# Antibody recognition of a GIY-YIG nuclease family protein

The target was a GIY-YIG nuclease family protein from Flavobacteriaceae.

Target sequence: MPYCYILYSPSKNTYYTGFTQTDLTDRISKHNSGFYDKTYSSYCNDWTLYLSIECNDVNQAIKIEKHIKRMKSKVYITNLKKYPEMVDKLLDL

Starting antibody Fv, numbered sequentially along each chain: VH: QVQLQESGPGLVKPSETLSLTCAVSGHSRTRRSSDGWIRQPPGRGLEWIGSILNKRLTSTNPSLKSRATISVDTSKNQFSLKLNSVTAADTAVYYCARSITDFIWYVYWGQGTLVTVSS VL: DIQLTQSPSFLSASVGDRVTIICRASQGIDNNLAWYQQKPGKAPKLLIYAGDILQSGVPSRFSGSGSGTEFTLTISSLQPEDFATYYCQQNLGSPFTFGQGTKVEIK

The predicted pose of the binder on its target:
Amino acid sequence: MPYCYILYSPSKNTYYTGFTQTDLTDRISKHNSGFYDKTYSSYCNDWTLYLSIECNDVNQAIKIEKHIKRMKSKVYITNLKKYPEMVDKLLDL
Amino acid sequence: QVQLQESGPGLVKPSETLSLTCAVSGHSRTRRSSDGWIRQPPGRGLEWIGSILNKRLTSTNPSLKSRATISVDTSKNQFSLKLNSVTAADTAVYYCARSITDFIWYVYWGQGTLVTVSS
Amino acid sequence: DIQLTQSPSFLSASVGDRVTIICRASQGIDNNLAWYQQKPGKAPKLLIYAGDILQSGVPSRFSGSGSGTEFTLTISSLQPEDFATYYCQQNLGSPFTFGQGTKVEIK
């Protein structure tokens, strides 16, 4: 099941956006263990799930991930939780 | 109308496993639903136990030291809590709850069920 | 863990009073806060989500404000049915903690 996901690090007060076709819990554990060394996600080891968006296919997950990353905005990311219709619009891309 | 109903034994012996099921009617689980368990010891505040999103992504309160497992049965529109190795400190009213978005805003709640841990 | 501390823990007020309850987070949580009302013997009921959005079916005398580390629930004119305990909850990061609660008693 493909997902676009956003992680939050309490210690660094920062967000990370990614996608996966595999188990999202396992993916988060790998981020926290430094498995993806030399990525932005390796900056933190206390990632928690902020938001997950279940997608119909991997291409949708990639499109949504790229869109969120392109915005480069903490305000945009926090608004995704505040306004569910924003997630609905992303699923229509 | 959406209804959630907790079921399971009201009395559990120390060291055993507390097991509860929440049956949901009037709202089908969507891929954007998060199902959760919250407990409240008698006369005390609310404690988030854990939640499950998208059938597989679980998160549980570290204060429970990995004793809690949450699962979902989509075909029955049910979700469950197992809490291992219980003690008297686990005596509480247990609530099941469901969000209607990707977030943990619990819109639908069960009526609660008291589980007493006692010999 | 993100700690939420409510103030006051208990208050007594008259019908018609303006009541204010504060929830303070141990770190910035932007707008990731909800308020619930719980009457004796009942499950909690969602009042406010995302800091300031009123849940459908909740009377307009309830409002939420704040962001970051300090949030306020306001009841503009207290009614007899508002006797309850009020809880805040954050959903920024797991564990999704609750405040300790504020019991409002009508006098």
């Amino acid at each position: 099941m493909p997902y676009c996901y956003i992680l939050y690090s309490p210690s660094k007060n920062t967000y990370y956006t990614g996608f996966t076709q595999t188990d999202l819990t396992d993916r988060i554990s790998k981020h926290n263990s430094g498995f993806y060394d030399k990525t932005y996600s390796s900056y933190c080891n206390d990632w928690t799930l902020y938001l997950s968006i279940e997608c119909n296919d991997v291409n949708q997950a990639i499109k949504i991930e790229k869109h969120i990353k392109r915005m480069k905005s903490k305000v945009y990311i926090t608004n995704l939780k505040k306004y569910p219709e924003m997630v609905d619009k992303l699923l229509d891309l | 109308q959406v209804q959630l109903q907790e079921s399971g034994p009201g009395l559990v012996k120390p060291s055993e496993t507390l097991s509860l099921t929440c049956a949901v009617s009037g709202h089908s689980r969507t891929r954007r639903s998060s199902d959760g368990w919250i407990r409240q010891p008698p006369g005390r505040g609310l404690e988030w136990i854990g939640s499950i999103l998208n059938k597989r992504l679980t998160s549980t309160n570290p204060s429970l030291k990995s004793r809690a497992t949450i699962s979902v049965d989509t075909s029955k529109n049910q979700f469950s809590l197992k809490l291992n190795s219980v003690t008297a400190a686990d005596t509480a009213v247990y609530y099941c709850a469901r969000s209607i978005t990707d977030f943990i805003w619990y819109v639908y709640w069960g009526q609660g069920t008291l589980v007493t841990v006692s010999s | 863990d993100i700690q939420l501390t409510q103030s006051p823990s208990f208050l007594s007020a008259s019908v018609g009073d303006r009541v204010t309850i504060i929830c303070r987070a141990s770190q910035g949580i932007d707008n990731n806060l909800a308020w619930y009302q719980q009457k004796p013997g009942k499950a909690p009921k969602l009042l406010i989500y995302a800091g300031d959005i009123l849940q459908s079916g909740v009377p307009s005398r309830f409002s939420g404000s704040g962001s970051g580390t300090e949030f306020t629930l306001t009841i503009s004119s207290l009614q007899p049915e508002d006797f309850a305990t009020y809880y805040c909850q954050q959903n920024l990061g797991s564990p999704f903690t609750f405040g300790q609660g504020t019991k409002v008693e009508i006098k």

Structures and outcomes alike were computed, so a prediction rather than an assay decided each comparison.

## The heavy loops and CDR-L2

Bearing heavy R32G, the first variant was predicted to bind less strongly than the starting design. The replacement removed a long, charged side chain from CDR-H1, but neither design could be placed reliably on the target, so no contact explained the loss.

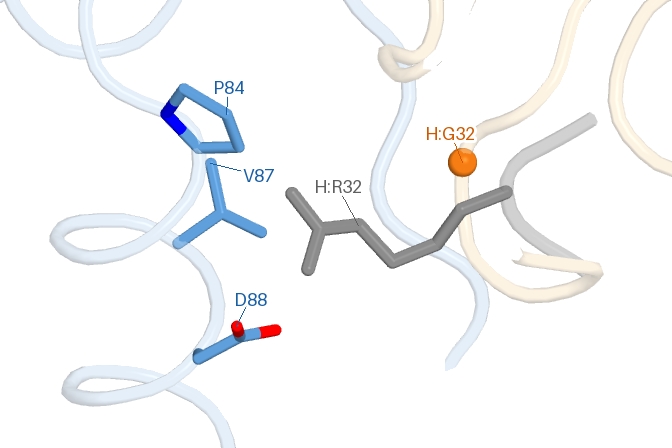
Heavy R32G is shown with target Pro84, Val87 and Asp88, with the old side chain gray, the new one orange and the target residues blue. Here and below, any dashes link polar atoms that lie close in one sampled model; a bond that most other predictions lack is treated as absent in the text.

What heavy K55N and light I53R did together was boost predicted binding, and this variant became the current lead. A defined complex emerged, in which light Arg53 formed a salt bridge with target Glu85, hydrogen-bonded to the backbone of target Lys82 and lay against target Lys82 and Tyr83. An isoleucine side chain could have made neither polar interaction. Heavy Asn55 found no lasting partner, which suggested a larger role for the arginine, although neither replacement was tested alone.

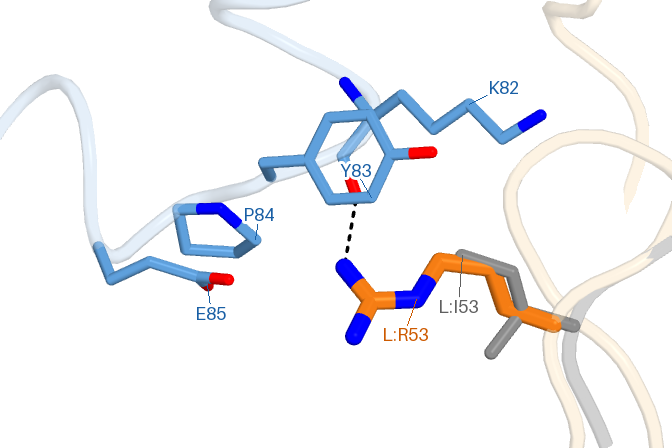
Light I53R is shown with target Lys82, Tyr83, Pro84 and Glu85.

Carrying heavy D102P, the modelled complex appeared far less stable than that of the current lead. Heavy Asp102 in CDR-H3 had only grazed target Leu51, Ser52 and Ile53, yet the variant had no dependable placement. Proline restricts the backbone and lacks an amide hydrogen, so it may have distorted the loop.

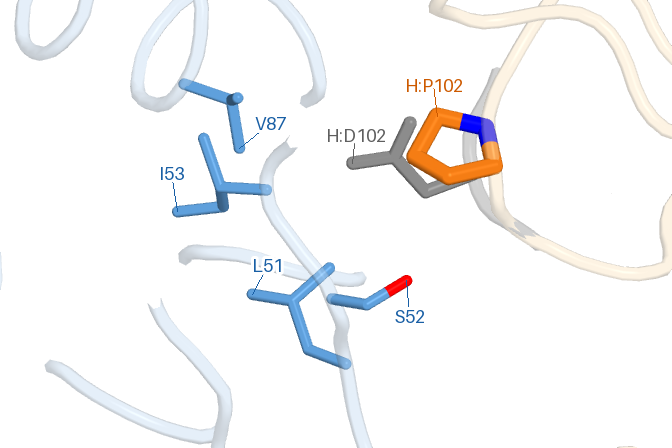
Heavy D102P is shown with target Leu51, Ser52 and Ile53.

With heavy R32G and N54R, the antibody was expected to bind less strongly than the current lead. Heavy Arg32 had rested on target Val87 and paired with target Asp88, while heavy Asn54 in CDR-H2 had met target Tyr3. The variant's position was uncertain. Loss of the salt bridge was a plausible cause, consistent with the earlier result for heavy R32G alone.

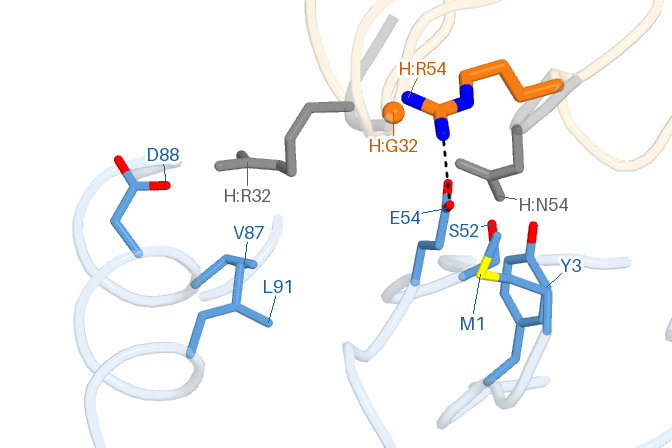
Heavy N54R and R32G are shown with target Tyr3, Glu54, Val87 and Asp88.

## The light loops

The effect of light G93T was to strengthen predicted binding, and it was carried forward. Light Gly93 in CDR-L3 had made no persistent contact, whereas threonine hydrogen-bonded to Thr48 on a target strand. A small hydroxyl-bearing side chain apparently reached a polar partner that glycine could not.

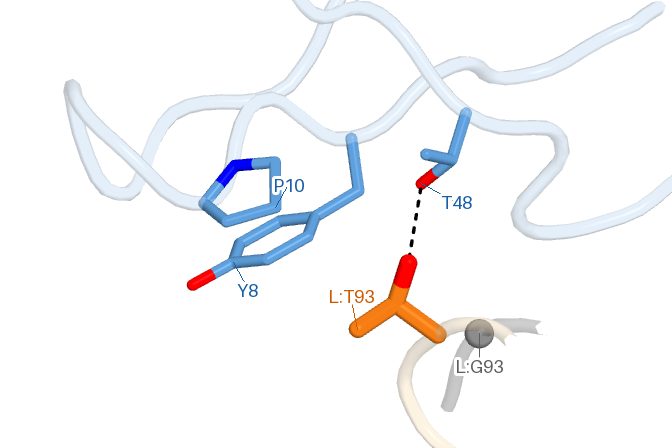
Light G93T is shown with target Tyr8, Pro10 and Thr48.

Carrying light N31R and D52S, the computed complex looked much less stable than that of the current lead. Both original residues had engaged target Lys82, light Asn31 by packing and light Asp52 through a salt bridge. No clear binding mode remained. Removing a negative charge and adding a positive one beside a lysine probably made the site unfavorable, though the two effects were not separated.

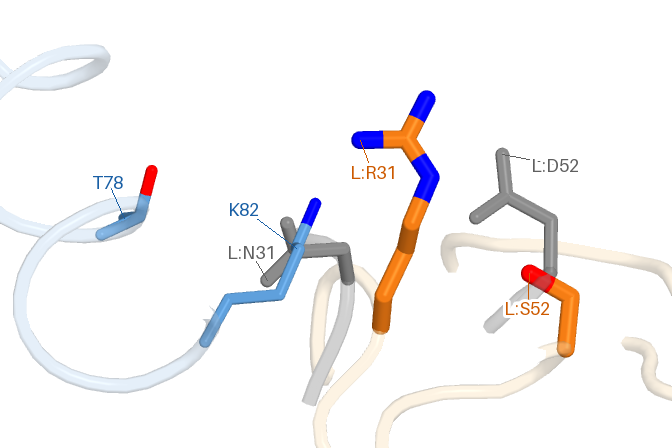
Light N31R and D52S are shown with target Thr78 and Lys82.

## CDR-H3 and the surrounding loops

Bearing heavy L53D, L57Y and F103R, the antibody was predicted to bind far less strongly than the current lead. In CDR-H2, heavy Leu53 had brushed target Leu49 and heavy Leu57 had leaned on target Leu24. In CDR-H3, heavy Phe103 had nestled against target Leu51, Lys81 and Pro84. The variant put two charges into largely nonpolar contacts, which may explain why it lacked a settled position.

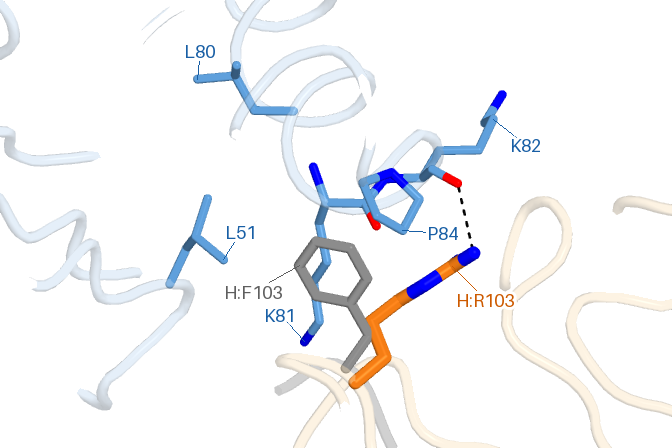
Heavy F103R is shown with target Leu51, Leu80, Lys81, Lys82 and Pro84.

What heavy F103R did alone was sharply reduce predicted binding. Without the ring against target Leu51, Lys81 and Pro84, the complex was again poorly defined. This patch seemed to want a hydrophobic group rather than a cation beside its lysine. The replacement could have accounted for the preceding loss, without showing that the other two were harmless.

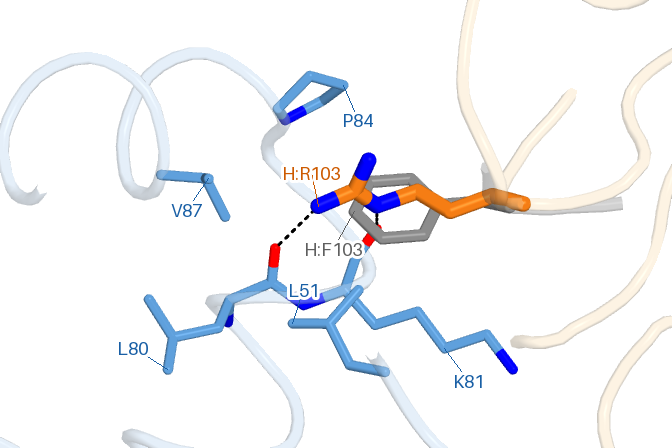
Heavy F103R is shown with target Leu51, Lys81, Pro84 and Val87.

With heavy F103L and light D30Y and T93F, the modelled complex appeared less stable than that of the current lead. Light Asp30 in CDR-L1 had hydrogen-bonded to target Tyr15, paired with target Lys74 and touched target Thr78. The variant gave up that carboxylate, the hydroxyl of light Thr93 and the ring of heavy Phe103. Its geometry was unresolved, and no single replacement could be blamed.

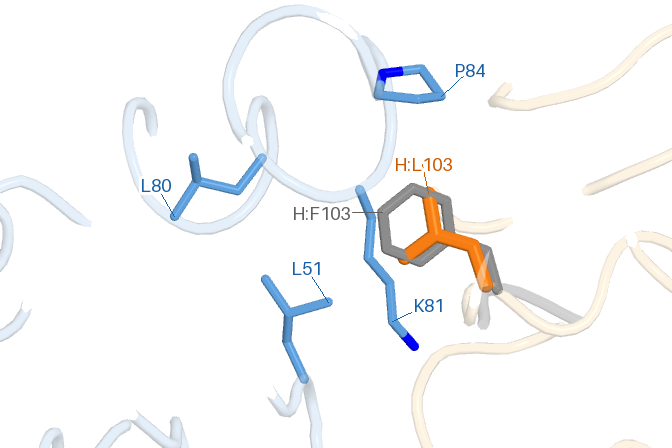
Heavy F103L is shown with target Leu51, Leu80, Lys81 and Pro84.

Bearing heavy R32Y with light N31Q and D52Y, the antibody was expected to bind much more weakly than the current lead. Tyrosines displaced the salt-bridge partners of target Asp88 and Lys82, and glutamine lengthened the amide side chain beside that lysine. No reliable arrangement emerged, plausibly because neutral rings could not stand in for either charge pair.

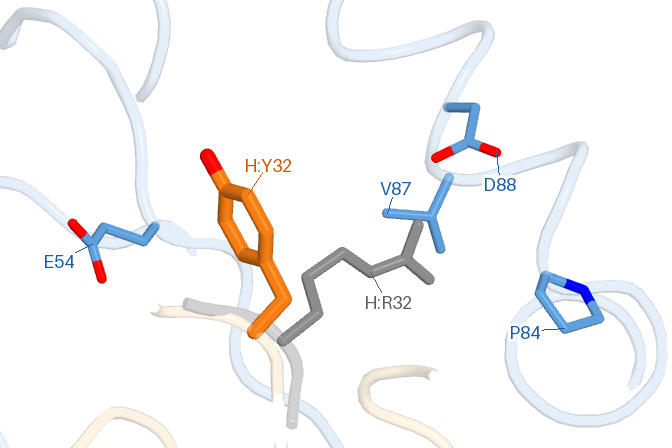
Heavy R32Y, laid onto the earlier design's pose, is shown with target Glu54, Val87 and Asp88.

## CDR-H2 and the light side of the interface

Together, heavy L57P and light L92D greatly reduced predicted binding. Heavy Leu57 had contacted target Leu24, and light Leu92 had lain against target Tyr8 and Tyr50. The variant could not be positioned with confidence. Proline may have strained CDR-H2, and a carboxylate may have been costly to bury against aromatic rings.

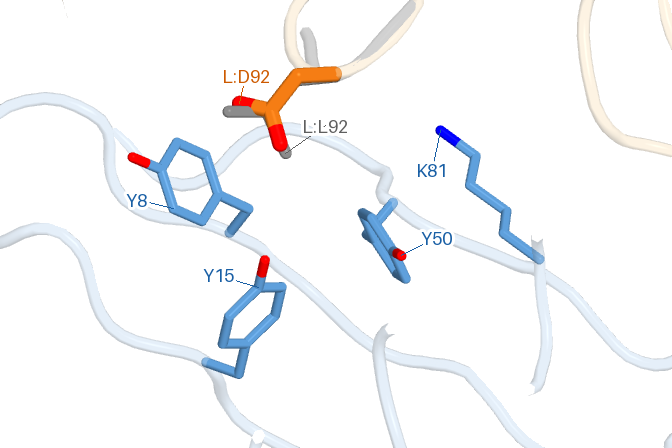
Light L92D, laid onto the earlier design's pose, is shown with target Tyr8, Tyr15 and Tyr50.

Carrying heavy L57M and light A50G, the computed complex appeared far more stable, and this variant became the current lead. Where leucine had met target Leu24, heavy Met57 reached target Ile28 and Leu49. Light Gly50 only skimmed target Lys82, against which alanine had packed. Elsewhere, heavy Asn55 gained contact with target Tyr3, heavy Asp102 hydrogen-bonded to target Ser52, and light Asn31 met target Thr78. A flexible hydrophobic chain and extra room near the lysine may jointly have let the antibody seat better.

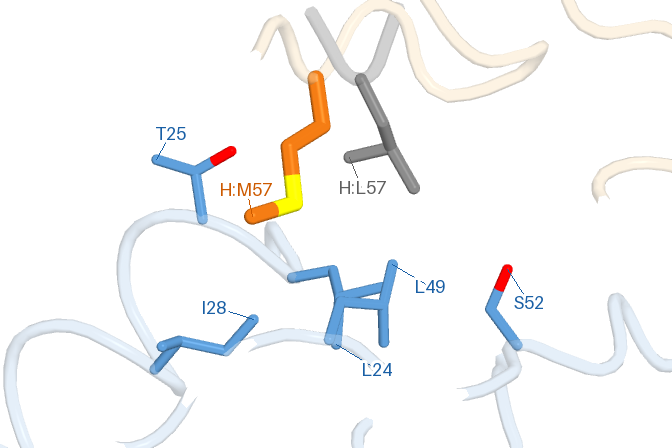
Heavy L57M is shown with target Leu24, Ile28 and Leu49.

With heavy R32K and L53M and light N91R, the antibody was predicted to bind far less strongly than the current lead. Heavy Arg32 had engaged target Val87 and Asp88, heavy Leu53 had scarcely reached target Leu49, and light Asn91 had made a backbone hydrogen bond to target Lys81. The variant's contacts were indeterminate. The shorter lysine may have served its salt bridge poorly, or the new arginine may have repelled target Lys81.

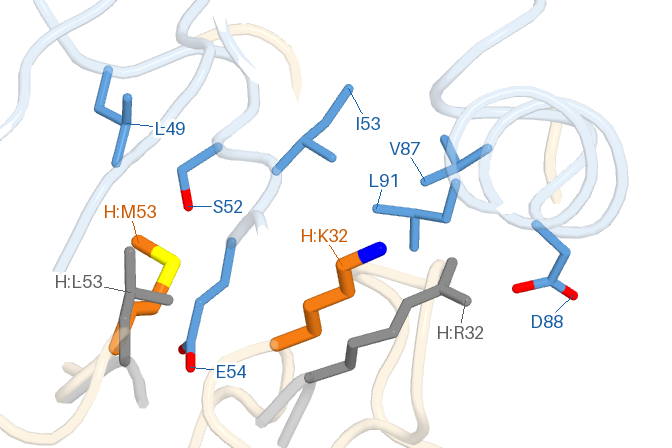
Heavy R32K and L53M, laid onto the earlier design's pose, are shown with target Leu49, Val87 and Asp88.

## Around target Lys81 and out to CDR-H2

What heavy F103R and light N32D did was cut predicted binding steeply. Heavy Arg103 kept the contacts with target Lys81 and Pro84 and added hydrogen bonds to the backbone of target Leu80 and Lys81. Light Asp32 preserved the asparagine's hydrogen bond and packing with target Tyr50 and also touched target Lys81. However, heavy Arg32 lost target Val87, light Asn31 lost target Thr78, and light Gln27 no longer hydrogen-bonded to target Tyr8. The local gains apparently did not repay these losses and the cost of burying charge.

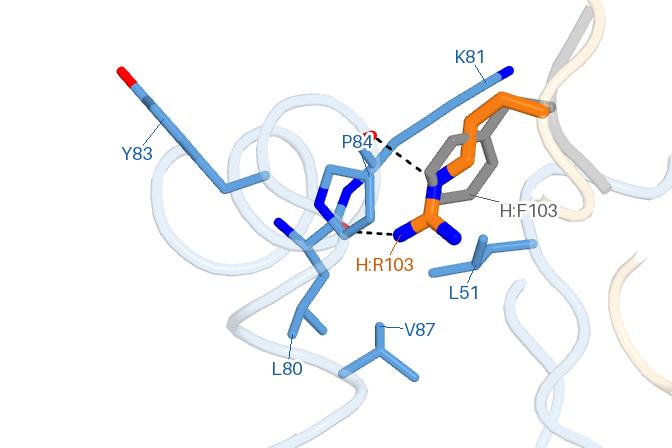
Heavy F103R is shown with target Leu80, Lys81, Tyr83 and Pro84.

Carrying heavy N54R and F103R with light L92F, the modelled complex appeared far less stable than that of the current lead. Heavy Asn54 had hydrogen-bonded to target Glu54, heavy Phe103 had rested on target Lys81 and Pro84, and light Leu92 had sat among target Tyr8, Tyr15 and Tyr50. No trustworthy placement survived. Given its earlier effect alone, heavy F103R probably masked whatever the other replacements contributed.

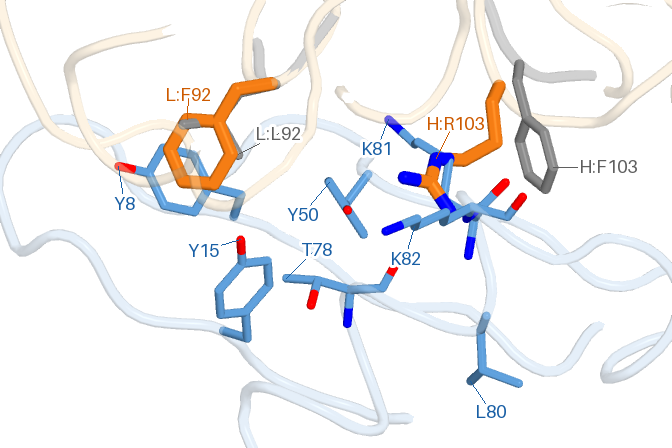
Heavy F103R and light L92F, laid onto the earlier design's pose, are shown with target Tyr8, Tyr50, Leu80 and Lys81.

Bearing light D30N, N91Y and L92F, the antibody was predicted to bind more strongly and became the current lead. Light Asn30 gave up the salt bridge to target Lys74, kept its contacts with target Tyr15 and Thr78, and added a hydrogen bond to target Tyr50. Light Tyr91 retained the backbone hydrogen bond to target Lys81 and now packed against that residue. Light Phe92 left target Tyr15, stayed on target Tyr8 and Tyr50, and made its own backbone hydrogen bond to target Lys81.

The heavy contacts also shifted. Heavy Arg32 exchanged target Val87 for Leu91, heavy Asn54 packed against target Glu54, and heavy Arg56 reached target Met1, while heavy Asn55 and Met57 lost target Tyr3 and Ile28, respectively. Aromatic rings plausibly suited the target's tyrosines and the nonpolar stem of its lysine, but the gain belonged to the three replacements together.

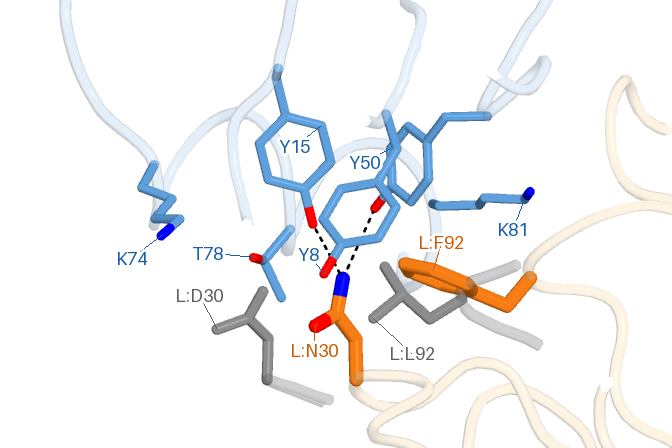
Light L92F and D30N are shown with target Tyr8, Tyr15, Tyr50, Lys74 and Lys81.

The effect of heavy F103R alone on this lead was to weaken predicted binding greatly. Heavy Phe103 had been surrounded by target Leu51, Leu80, Lys81, Tyr83, Pro84 and Val87. Arginine hydrogen-bonded to the backbone of target Leu80 and Lys81 but packed only against the latter, and light Asn30 lost its bond to target Tyr50. Polar bonds again seemed a poor exchange for a filled hydrophobic pocket.

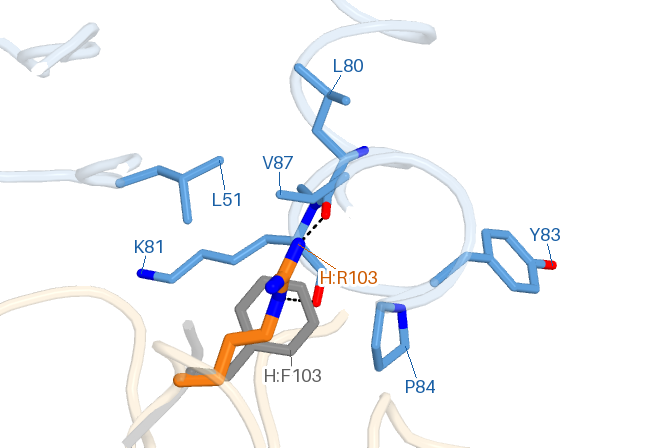
Heavy F103R is shown with target Leu51, Leu80, Lys81, Tyr83, Pro84 and Val87.

Carrying heavy M57Y, the computed complex appeared about as stable as that of the current lead, and methionine was retained. Tyrosine kept the contacts with target Leu24 and Leu49 and extended to target Thr25 and Ile28. The broader contact brought no clear advantage, suggesting that this patch accepted either a flexible chain or a ring.

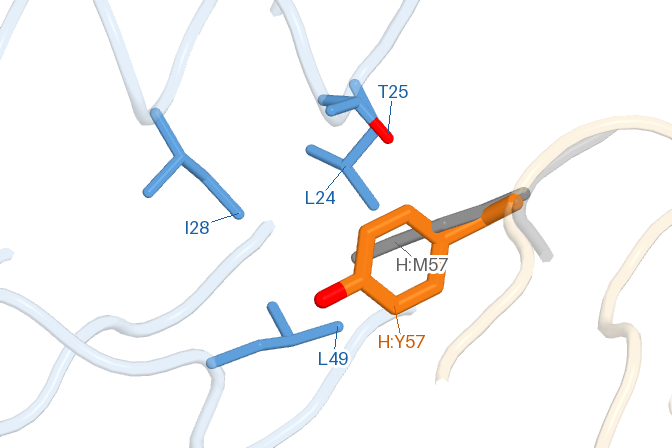
Heavy M57Y is shown with target Leu24, Thr25, Ile28 and Leu49.

## The interface as a whole

The best design carried heavy K55N and L57M with light D30N, A50G, I53R, N91Y, L92F and G93T. It was predicted to bind far more strongly than the starting design, through a confidently modelled interface.

Final sequence: VH: QVQLQESGPGLVKPSETLSLTCAVSGHSRTRRSSDGWIRQPPGRGLEWIGSILNNRMTSTNPSLKSRATISVDTSKNQFSLKLNSVTAADTAVYYCARSITDFIWYVYWGQGTLVTVSS VL: DIQLTQSPSFLSASVGDRVTIICRASQGINNNLAWYQQKPGKAPKLLIYGGDRLQSGVPSRFSGSGSGTEFTLTISSLQPEDFATYYCQQYFTSPFTFGQGTKVEIK

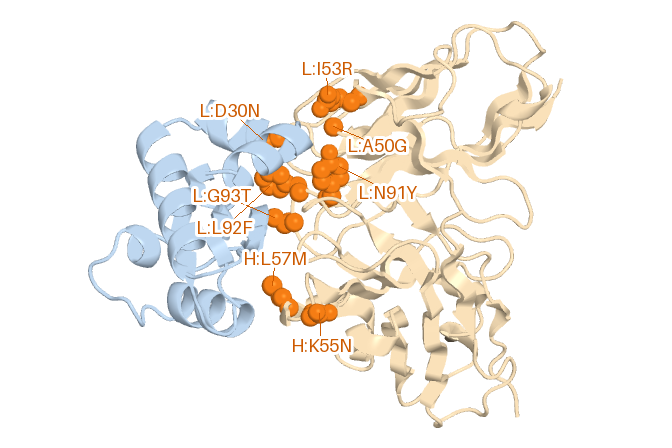
The whole final complex is shown with the target pale blue, the antibody pale orange and the side chains that differ from the start as orange spheres.

The predictions favored a hydrophobic anchor flanked by complementary charges. Heavy Phe103 filled the pocket between target Leu51 and the stretch from target Leu80 to Val87, while heavy Thr101, heavy Trp105 and light Tyr49 gathered on target Pro84. Heavy Arg32 paired with target Asp88, light Asp52 with target Lys82, and light Arg53 with target Glu85.

They also favored threonine at light 93, beside target Thr48. On evidence from combined replacements, they supported aromatic residues at light 91 and 92, a hydrogen-bonding amide at light 30, glycine at light 50 and methionine at heavy 57, where tyrosine served about equally well.

The clearest changes to avoid were arginine at heavy 103, proline at heavy 102 and glycine at heavy 32. Combinations that removed light Asp52, put a charge at light 92 or set arginine beside target Lys81 or Lys82 also fared poorly. Overall, the predictions favored adding polar contacts while keeping the hydrophobic anchor in place.